Designing a minibinder against McbR

This site on the HTH-type transcriptional regulator McbR, from Alphaproteobacteria, posed a double chemical problem: one binder had to complement both a largely hydrophobic patch and an arginine-rich N-terminal tail. All structures and outcomes here were computed rather than measured, so every effect on binding is a prediction.

The target sequence was: MKATRSPRRMVDQKQAVQPTLRNFAYEAIRNTIAQMDFYSTPDAIRLDERELAEQLGVSRTPIREALCVLAREGLVQSVARSGFFVMKKSRDEIVEMICAWASLESMAARLATERATDEELSSLKGLFEDADNADEGADEVYSDANFRFHQEILRLGGNTIIDGLTSGLLVHMKAIRRAALKQELRAERSRSEHSEIIHALKARDADLAGVLVRNHALGLATHVREHGLSRG

The starting minibinder, 79 residues long, was: GEKARRRARLQWLDAFLRYLIQLAKEDRKDIRADIANPELDEDDRAEDRADLVKVKALIKELKAENRRVRRKLRELDAQ

Folding the sequences together gives this model.
Amino acid sequence: MKATRSPRRMVDQKQAVQPTLRNFAYEAIRNTIAQMDFYSTPDAIRLDERELAEQLGVSRTPIREALCVLAREGLVQSVARSGFFVMKKSRDEIVEMICAWASLESMAARLATERATDEELSSLKGLFEDADNADEGADEVYSDANFRFHQEILRLGGNTIIDGLTSGLLVHMKAIRRAALKQELRAERSRSEHSEIIHALKARDADLAGVLVRNHALGLATHVREHGLSRG
Amino acid sequence: GEKARRRARLQWLDAFLRYLIQLAKEDRKDIRADIANPELDEDDRAEDRADLVKVKALIKELKAENRRVRRKLRELDAQ
Repeated sequence: MKATRSPRRMVDQKQAVQPTLRNFAYEAIRNTIAQMDFYSTPDAIRLDERELAEQLGVSRTPIREALCVLAREGLVQSVARSGFFVMKKSRDEIVEMICAWASLESMAARLATERATDEELSSLKGLFEDADNADEGADEVYSDANFRFHQEILRLGGNTIIDGLTSGLLVHMKAIRRAALKQELRAERSRSEHSEIIHALKARDADLAGVLVRNHALGLATHVREHGLSRG
Repeated sequence: GEKARRRARLQWLDAFLRYLIQLAKEDRKDIRADIANPELDEDDRAEDRADLVKVKALIKELKAENRRVRRKLRELDAQ
């Protein structure tokens, strides 16, 4: 019996039929937004259909379809006669979103103390190894590790309803945390809080893990309420 | 204004290049795994090794372009 090769994403790119082209455009645009630090800038970020079509090598139709889906999902804002923009939530909306996130992630942390293996819980510390070995000026490496840490807590919680409820918030939460890290020396504080969370999870102390995760998220909400995210 | 629009386009391009670099790195990982997999057809290994060369070159090129975009952003912000 012959095993099959892994698919190639970049080396052998071939366009598929129209529904797959929309999915390609959707994923490319969504993941580009996910890489952006869009809360740190006061500037509106316009999504030009012609430029995106050229950049992605597709016609404008799948671009517009993808942008409409992203607008429905809250990642893109459609503004009549002006086009599409990356969605930026207001300060108050951000605080409300973080509070909802805090409750969901807190429960995921509690469930992880019951459902995750010791190996899985021990792997959480390893997510920060590249950031811990980098110079302190490597904020981007730490931001990626931080994002993966929070995603892993949700995964280890094993609650598909929580996964569904949080999936639409992930890109915003990543951008919010990235912007907040630029406004103060939060890397050291975050490392301490992450270490405490990991210890509570490994001890399988559901109440403590839940409280620590909640307080970590609510600390971010307090920061946003008091300081905002843009220094402009 | 024009400066704000230029900044936004460069910020988008920086993020897009970082996304492409991520995809290329995932391909590199998968290609290395395929080369190391003894259950795969030996005739495919030459193609896999060629793909590895291509993806390494692509990553280097994308990173160089990303550095150029970041330099332009710093220059624009300094004005």

The binder's first helix ran across the patch and on to the tail, which its connecting loop and second helix also met. Each variant was compared with the best design so far, called the reference. Substitutions were always in the binder, and target residues are labelled as such.

1. Q to N at position 11, with D to R at position 30, was expected to weaken binding. Both lay in the first helix, where position 11 only grazed the target. R30 stayed against target S6 but lacked the aspartate's salt bridge to target R9. A positive charge plausibly suited this basic tail poorly.

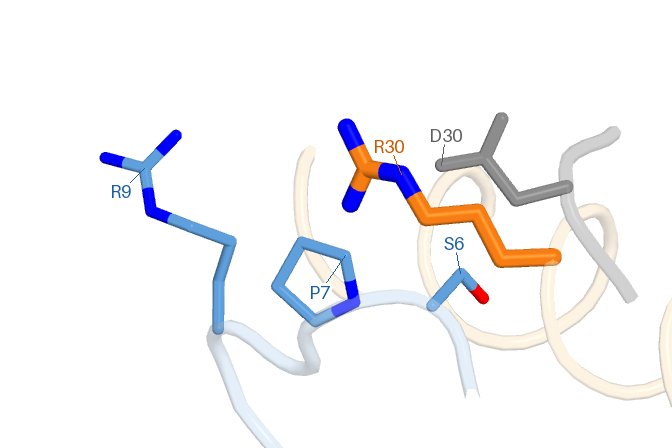
D to R at position 30 near target S6, P7 and R9, with the old side chain gray, the new one orange and target residues blue. In every panel, a dashed line is a polar contact in that particular model; the text counts only contacts that most of the models share.

2. With R to P at position 18 and D to G at position 27, the binder likely ranked far below the reference. R18 had hydrogen-bonded to target Q35, while D27 had held the tail's backbone and paired with target R9. The variant could not be placed reliably, perhaps because proline and glycine both destabilize helices.

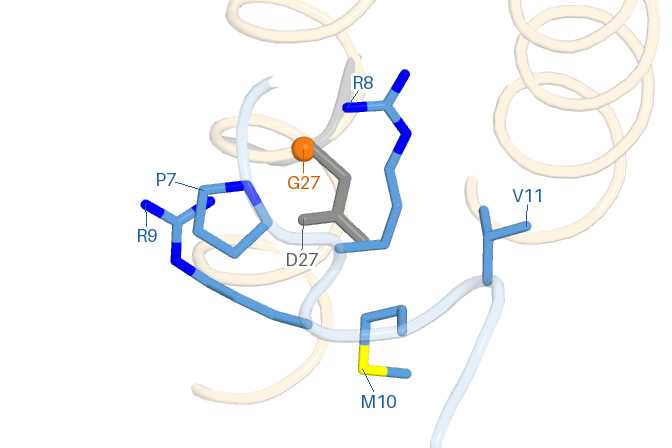
D to G at position 27, overlaid on the reference pose beside target residues P7 through V11.

3. Substituting Q to E at position 11 and L to M at position 13 left predicted binding about the same. E11 gained a hydrogen bond to target T41 and a salt bridge to target R231, while position 13 stayed peripheral. Losses elsewhere, including binder R7's salt bridge to target D43, may have offset the gains. Neither substitution was kept.

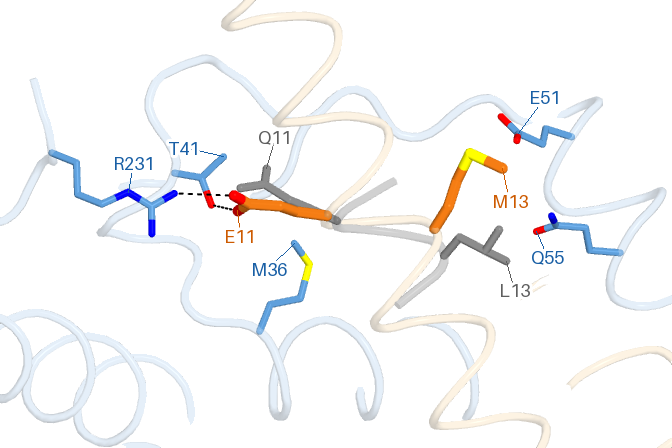
Q to E at position 11 and L to M at position 13, with target M36, T41, E51, Q55 and R231.

4. According to the structural model, A to V at position 8 with A to R at position 15 sharply decreased binding. A8 had rested against target I45, and A15 against target T32, Q35 and M36. No dependable pose emerged, but there may have been too little room, particularly for arginine.

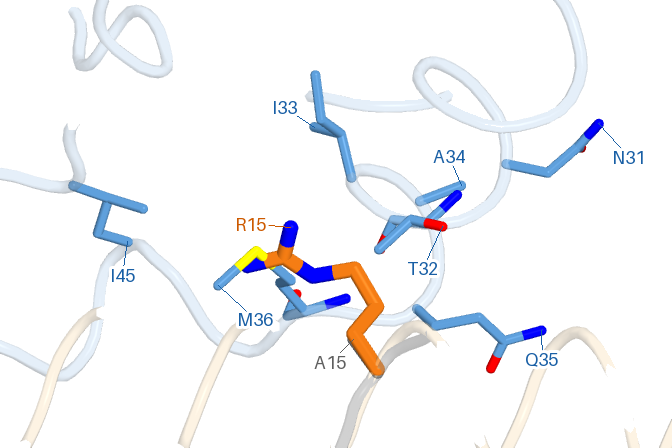
A to R at position 15, overlaid on the reference pose near target T32, Q35 and M36.

5. R to Q at position 18, with E to R at position 47, was expected to weaken binding greatly. Q18 lost the hydrogen bonds to target Q35. In the second helix, R47 replaced a salt bridge to target R5 with a close, presumably repulsive, approach of positive charges.

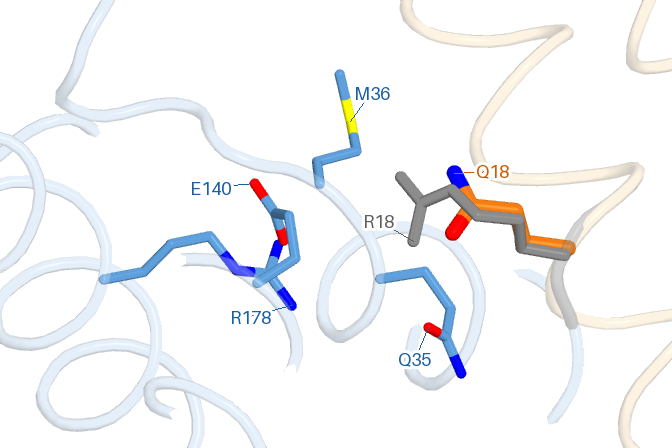
R to Q at position 18, with target Q35, M36, E140 and R178.

6. With A to I at position 4 and Q to E at position 11, the binder likely ranked below the reference. Position 4 still only brushed target D43. E11 again hydrogen-bonded to target T41, this time without its salt bridge. Binder R18 and Q22 lost contacts with target Q35, which may have contributed.

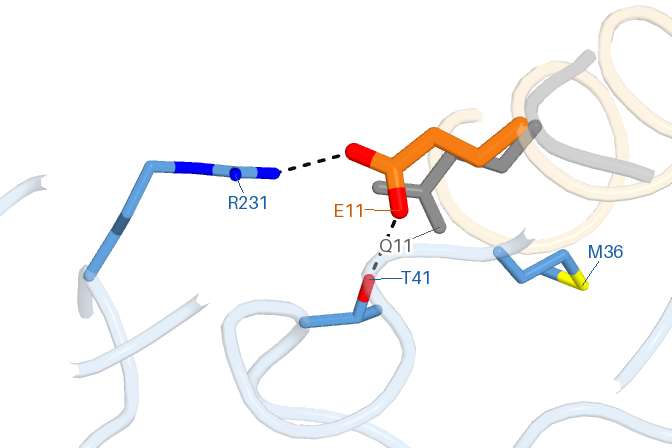
Q to E at position 11, with target M36, T41 and R231.

7. Substituting A to Y at position 8 and E to Q at position 39 gave a weaker predicted binder. Y8 kept contact with target I45 and reached target R46, hydrogen-bonding to its backbone, while loop position 39 stayed marginal. Binder W12 lost contact with target I29, but the contacts did not clearly explain the decline.

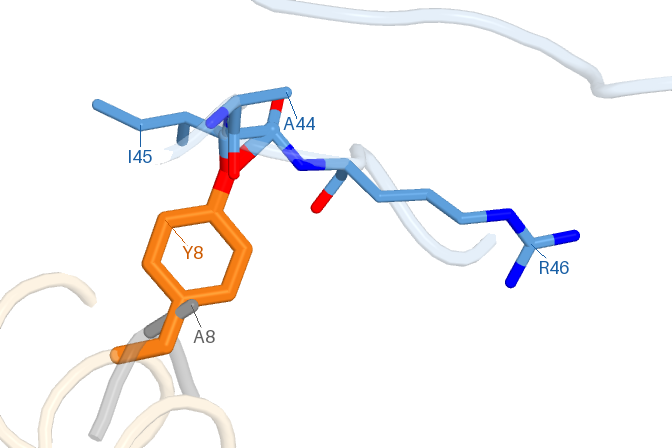
A to Y at position 8, with target A44, I45 and R46.

8. In the model, E to S at position 26 with D to Q at position 34 decreased binding. Both new residues hydrogen-bonded to the tail, but the acids' salt bridges to target R9 and R8 disappeared, as did binder D51's to target R8. Shedding so much charge pairing at once may have been costly.

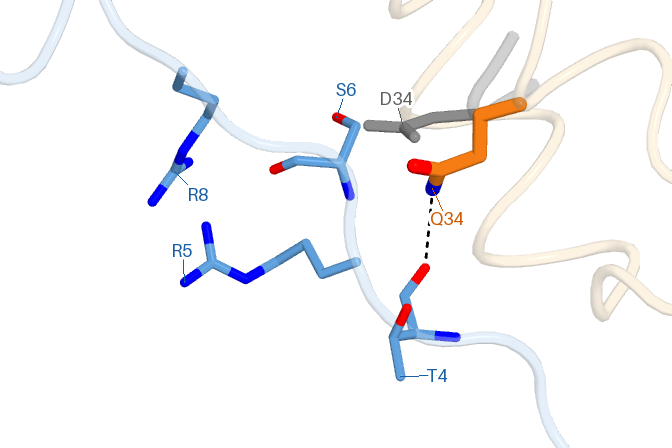
D to Q at position 34, with target T4, R5, S6 and R8.

9. W to F at position 12, with L to M at position 40, was expected to improve binding. The smaller ring gave up target I29 and a hydrogen bond to target Q55 but reached target I45 and V86. Binder F16 also gained target A28, I29 and T32, suggesting a snugger hydrophobic fit. In the loop, M40 traded target T4 for R5. Neither substitution was tested alone, and both entered the new reference.

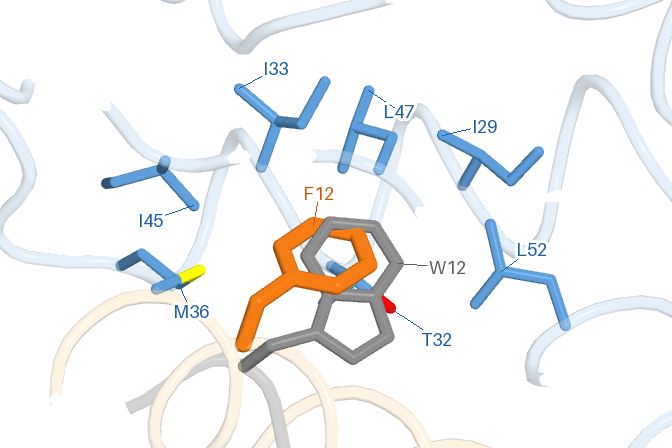
W to F at position 12, among target I29, T32, I33, M36, I45, L47 and L52.

10. With L to D at position 20 and D to N at position 30, the binder likely fell far below the new reference. L20 had nestled against target M10, Q55 and L56, and D30 had paired with target R9. The variant's placement was uncertain, but burying a carboxylate among mostly nonpolar neighbors was a plausible penalty.

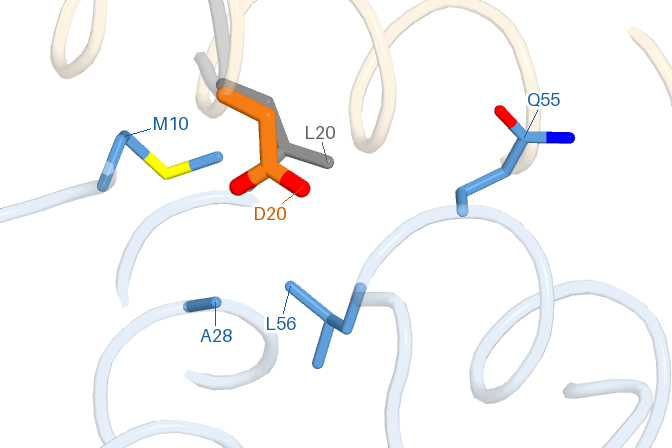
L to D at position 20, overlaid on the reference pose near target M10, A28, Q55 and L56.

11. Substituting E to N at position 26 and D to Q at position 30 left a binder predicted to be about as good, and the reference stood. N26 made no lasting contact, and Q30 hydrogen-bonded to target S6. Positions 26, 27 and 30 all lost salt bridges to target R9, suggesting that these were dispensable or compensated.

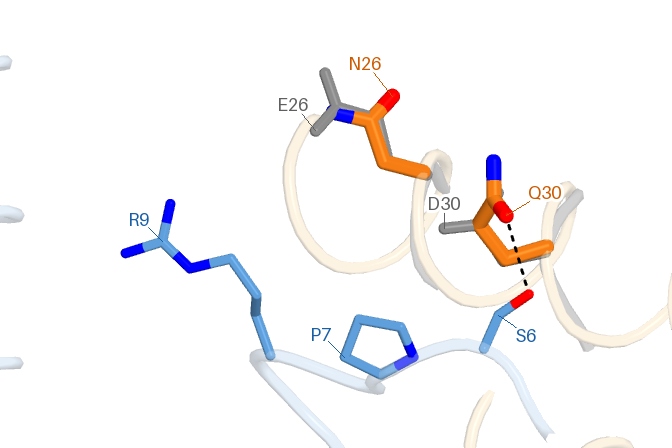
E to N at position 26 and D to Q at position 30, with target S6, P7 and R9.

12. According to the model, F to Y at position 16 with D to F at position 44 greatly decreased binding. F16 had sat among target I29, L52 and L56, where a hydroxyl might lack a partner. The second-helix substitution removed the acid that paired with target K2. Without a trustworthy pose, either explanation remained possible.

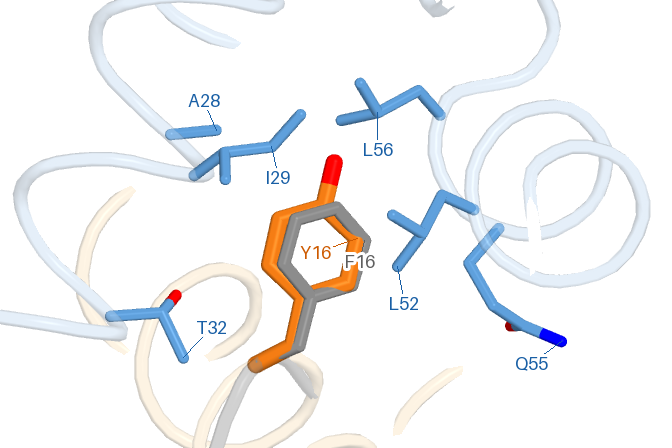
F to Y at position 16, overlaid on the reference pose near target I29, T32, L52 and L56.

13. F to I at position 12, with D to E at position 34, was expected to weaken binding severely. E34 preserved the aspartate's polar contacts, but I12 no longer reached target T32, I33, L52 or V86, and binder F16 lost packing too. The branched side chain probably filled the patch less well than a ring.

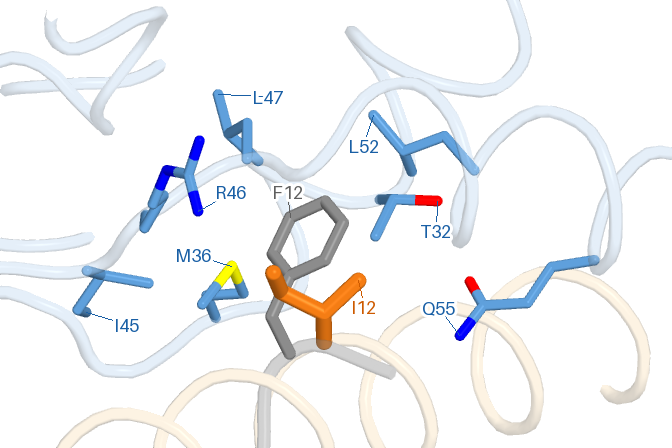
F to I at position 12, with target T32, M36, I45, L47 and L52.

14. With M to I at position 40 and K to E at position 54, the binder likely ranked below the reference. Position 40 let go of target A3 and R5, and position 54, in the second helix, left target V11. The binder shifted and F12 and F16 lost some packing, suggesting that changes near the tail could reach the patch.

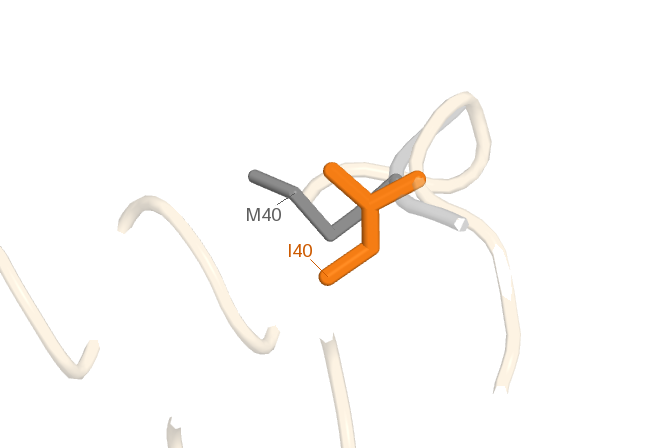
M to I at position 40, with the earlier binder overlaid on the new pose.

15. Substituting F to R at position 16 and D to N at position 34 left a far weaker predicted binder. The first put a charge where a ring had met the hydrophobic patch, and the second neutralized a partner of target R8. Charge burial seemed a likely cost, though no reliable pose was available to confirm it.

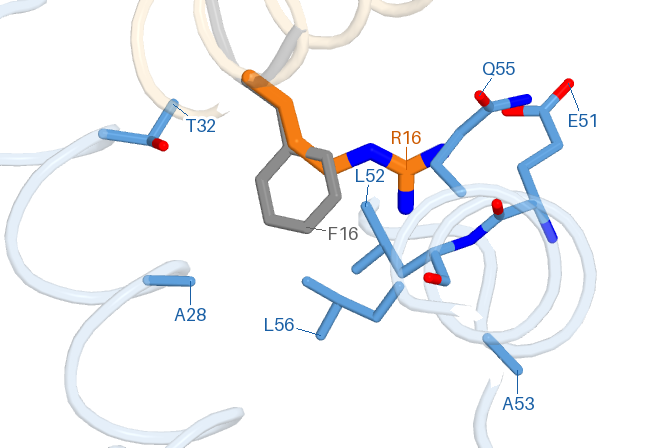
F to R at position 16, overlaid on the reference pose near target A28, T32, L52 and L56.

16. In the model, F to M at position 12 with F to E at position 16 decreased binding steeply. The binder moved, leaving M12 without a stable partner and E16 hydrogen-bonded to target T20. Removing both rings apparently released the helix from its hydrophobic seat.

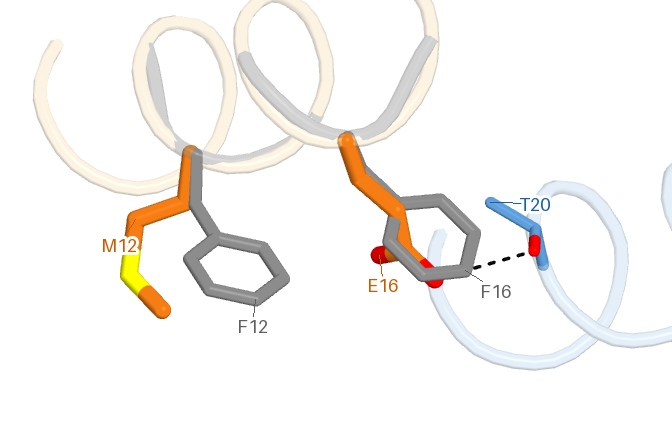
F to M at position 12 and F to E at position 16, with target T20 and the earlier binder overlaid on the new pose.

17. L to M at position 17, with I to Y at position 31, was expected to improve binding. These first-helix positions kept their respective partners, target Q55 and R8. Binder L13 gained contact with target E51, and binder E47 paired with target R8 as binder D34 and D48 released it. Tyrosine can lie favorably against arginine, but the contacts did not settle the cause. Both substitutions joined the reference.

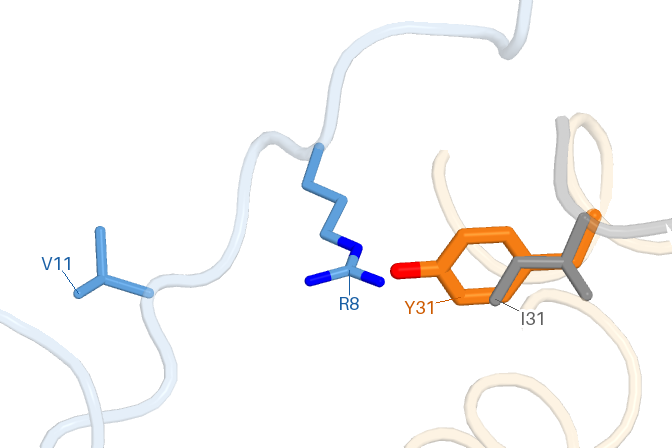
I to Y at position 31, with target R8 and V11.

18. With D to Q at position 27 and E to D at position 47, the binder likely ranked below that reference. Q27 exchanged hydrogen bonds to the backbone of target R9 and M10 for bonding to target V11, and lost its salt bridge. D47 kept its charge but no longer paired with target R5 or R8, presumably for lack of reach.

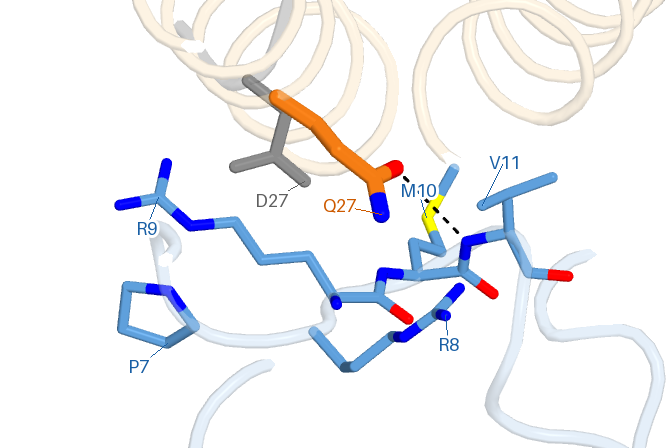
D to Q at position 27, with target residues P7 through V11.

The best design overall was variant 17, predicted to bind better than the start and modelled with a confident interface. It carried W to F at position 12, L to M at position 17, I to Y at position 31 and L to M at position 40.

Its sequence was: GEKARRRARLQFLDAFMRYLIQLAKEDRKDYRADIANPEMDEDDRAEDRADLVKVKALIKELKAENRRVRRKLRELDAQ

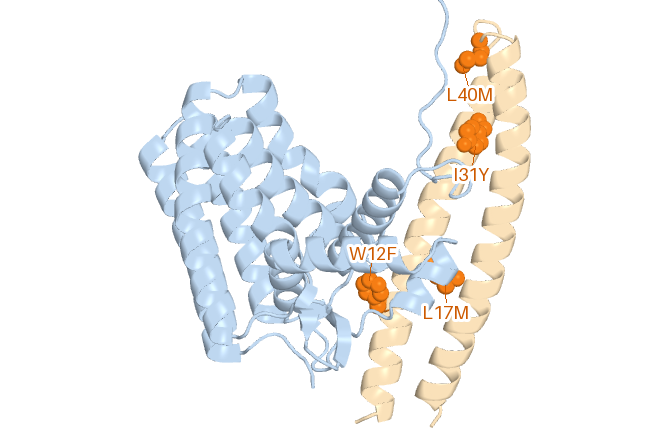
The final complex, with the target pale blue, the binder pale orange and side chains that differ from the start as orange spheres.

Because substitutions came in pairs, the lessons for single positions remained inferences. At the hydrophobic patch, the predictions favored phenylalanines at binder positions 12 and 16, supported by leucine at 20, methionine at 17 and small residues at 8 and 15. Along the tail, they favored aspartates at 27 and 34 to hydrogen-bond with the backbone, tyrosine at 31 and methionine at 40 for packing, and an acidic second helix, with glutamate at 47 reaching target R5 and R8. Positions 26 and 30 tolerated neutral amides. The changes to avoid were charge in the hydrophobic patch, loss of either ring, arginine facing the basic tail, and helix-breaking residues in the first helix.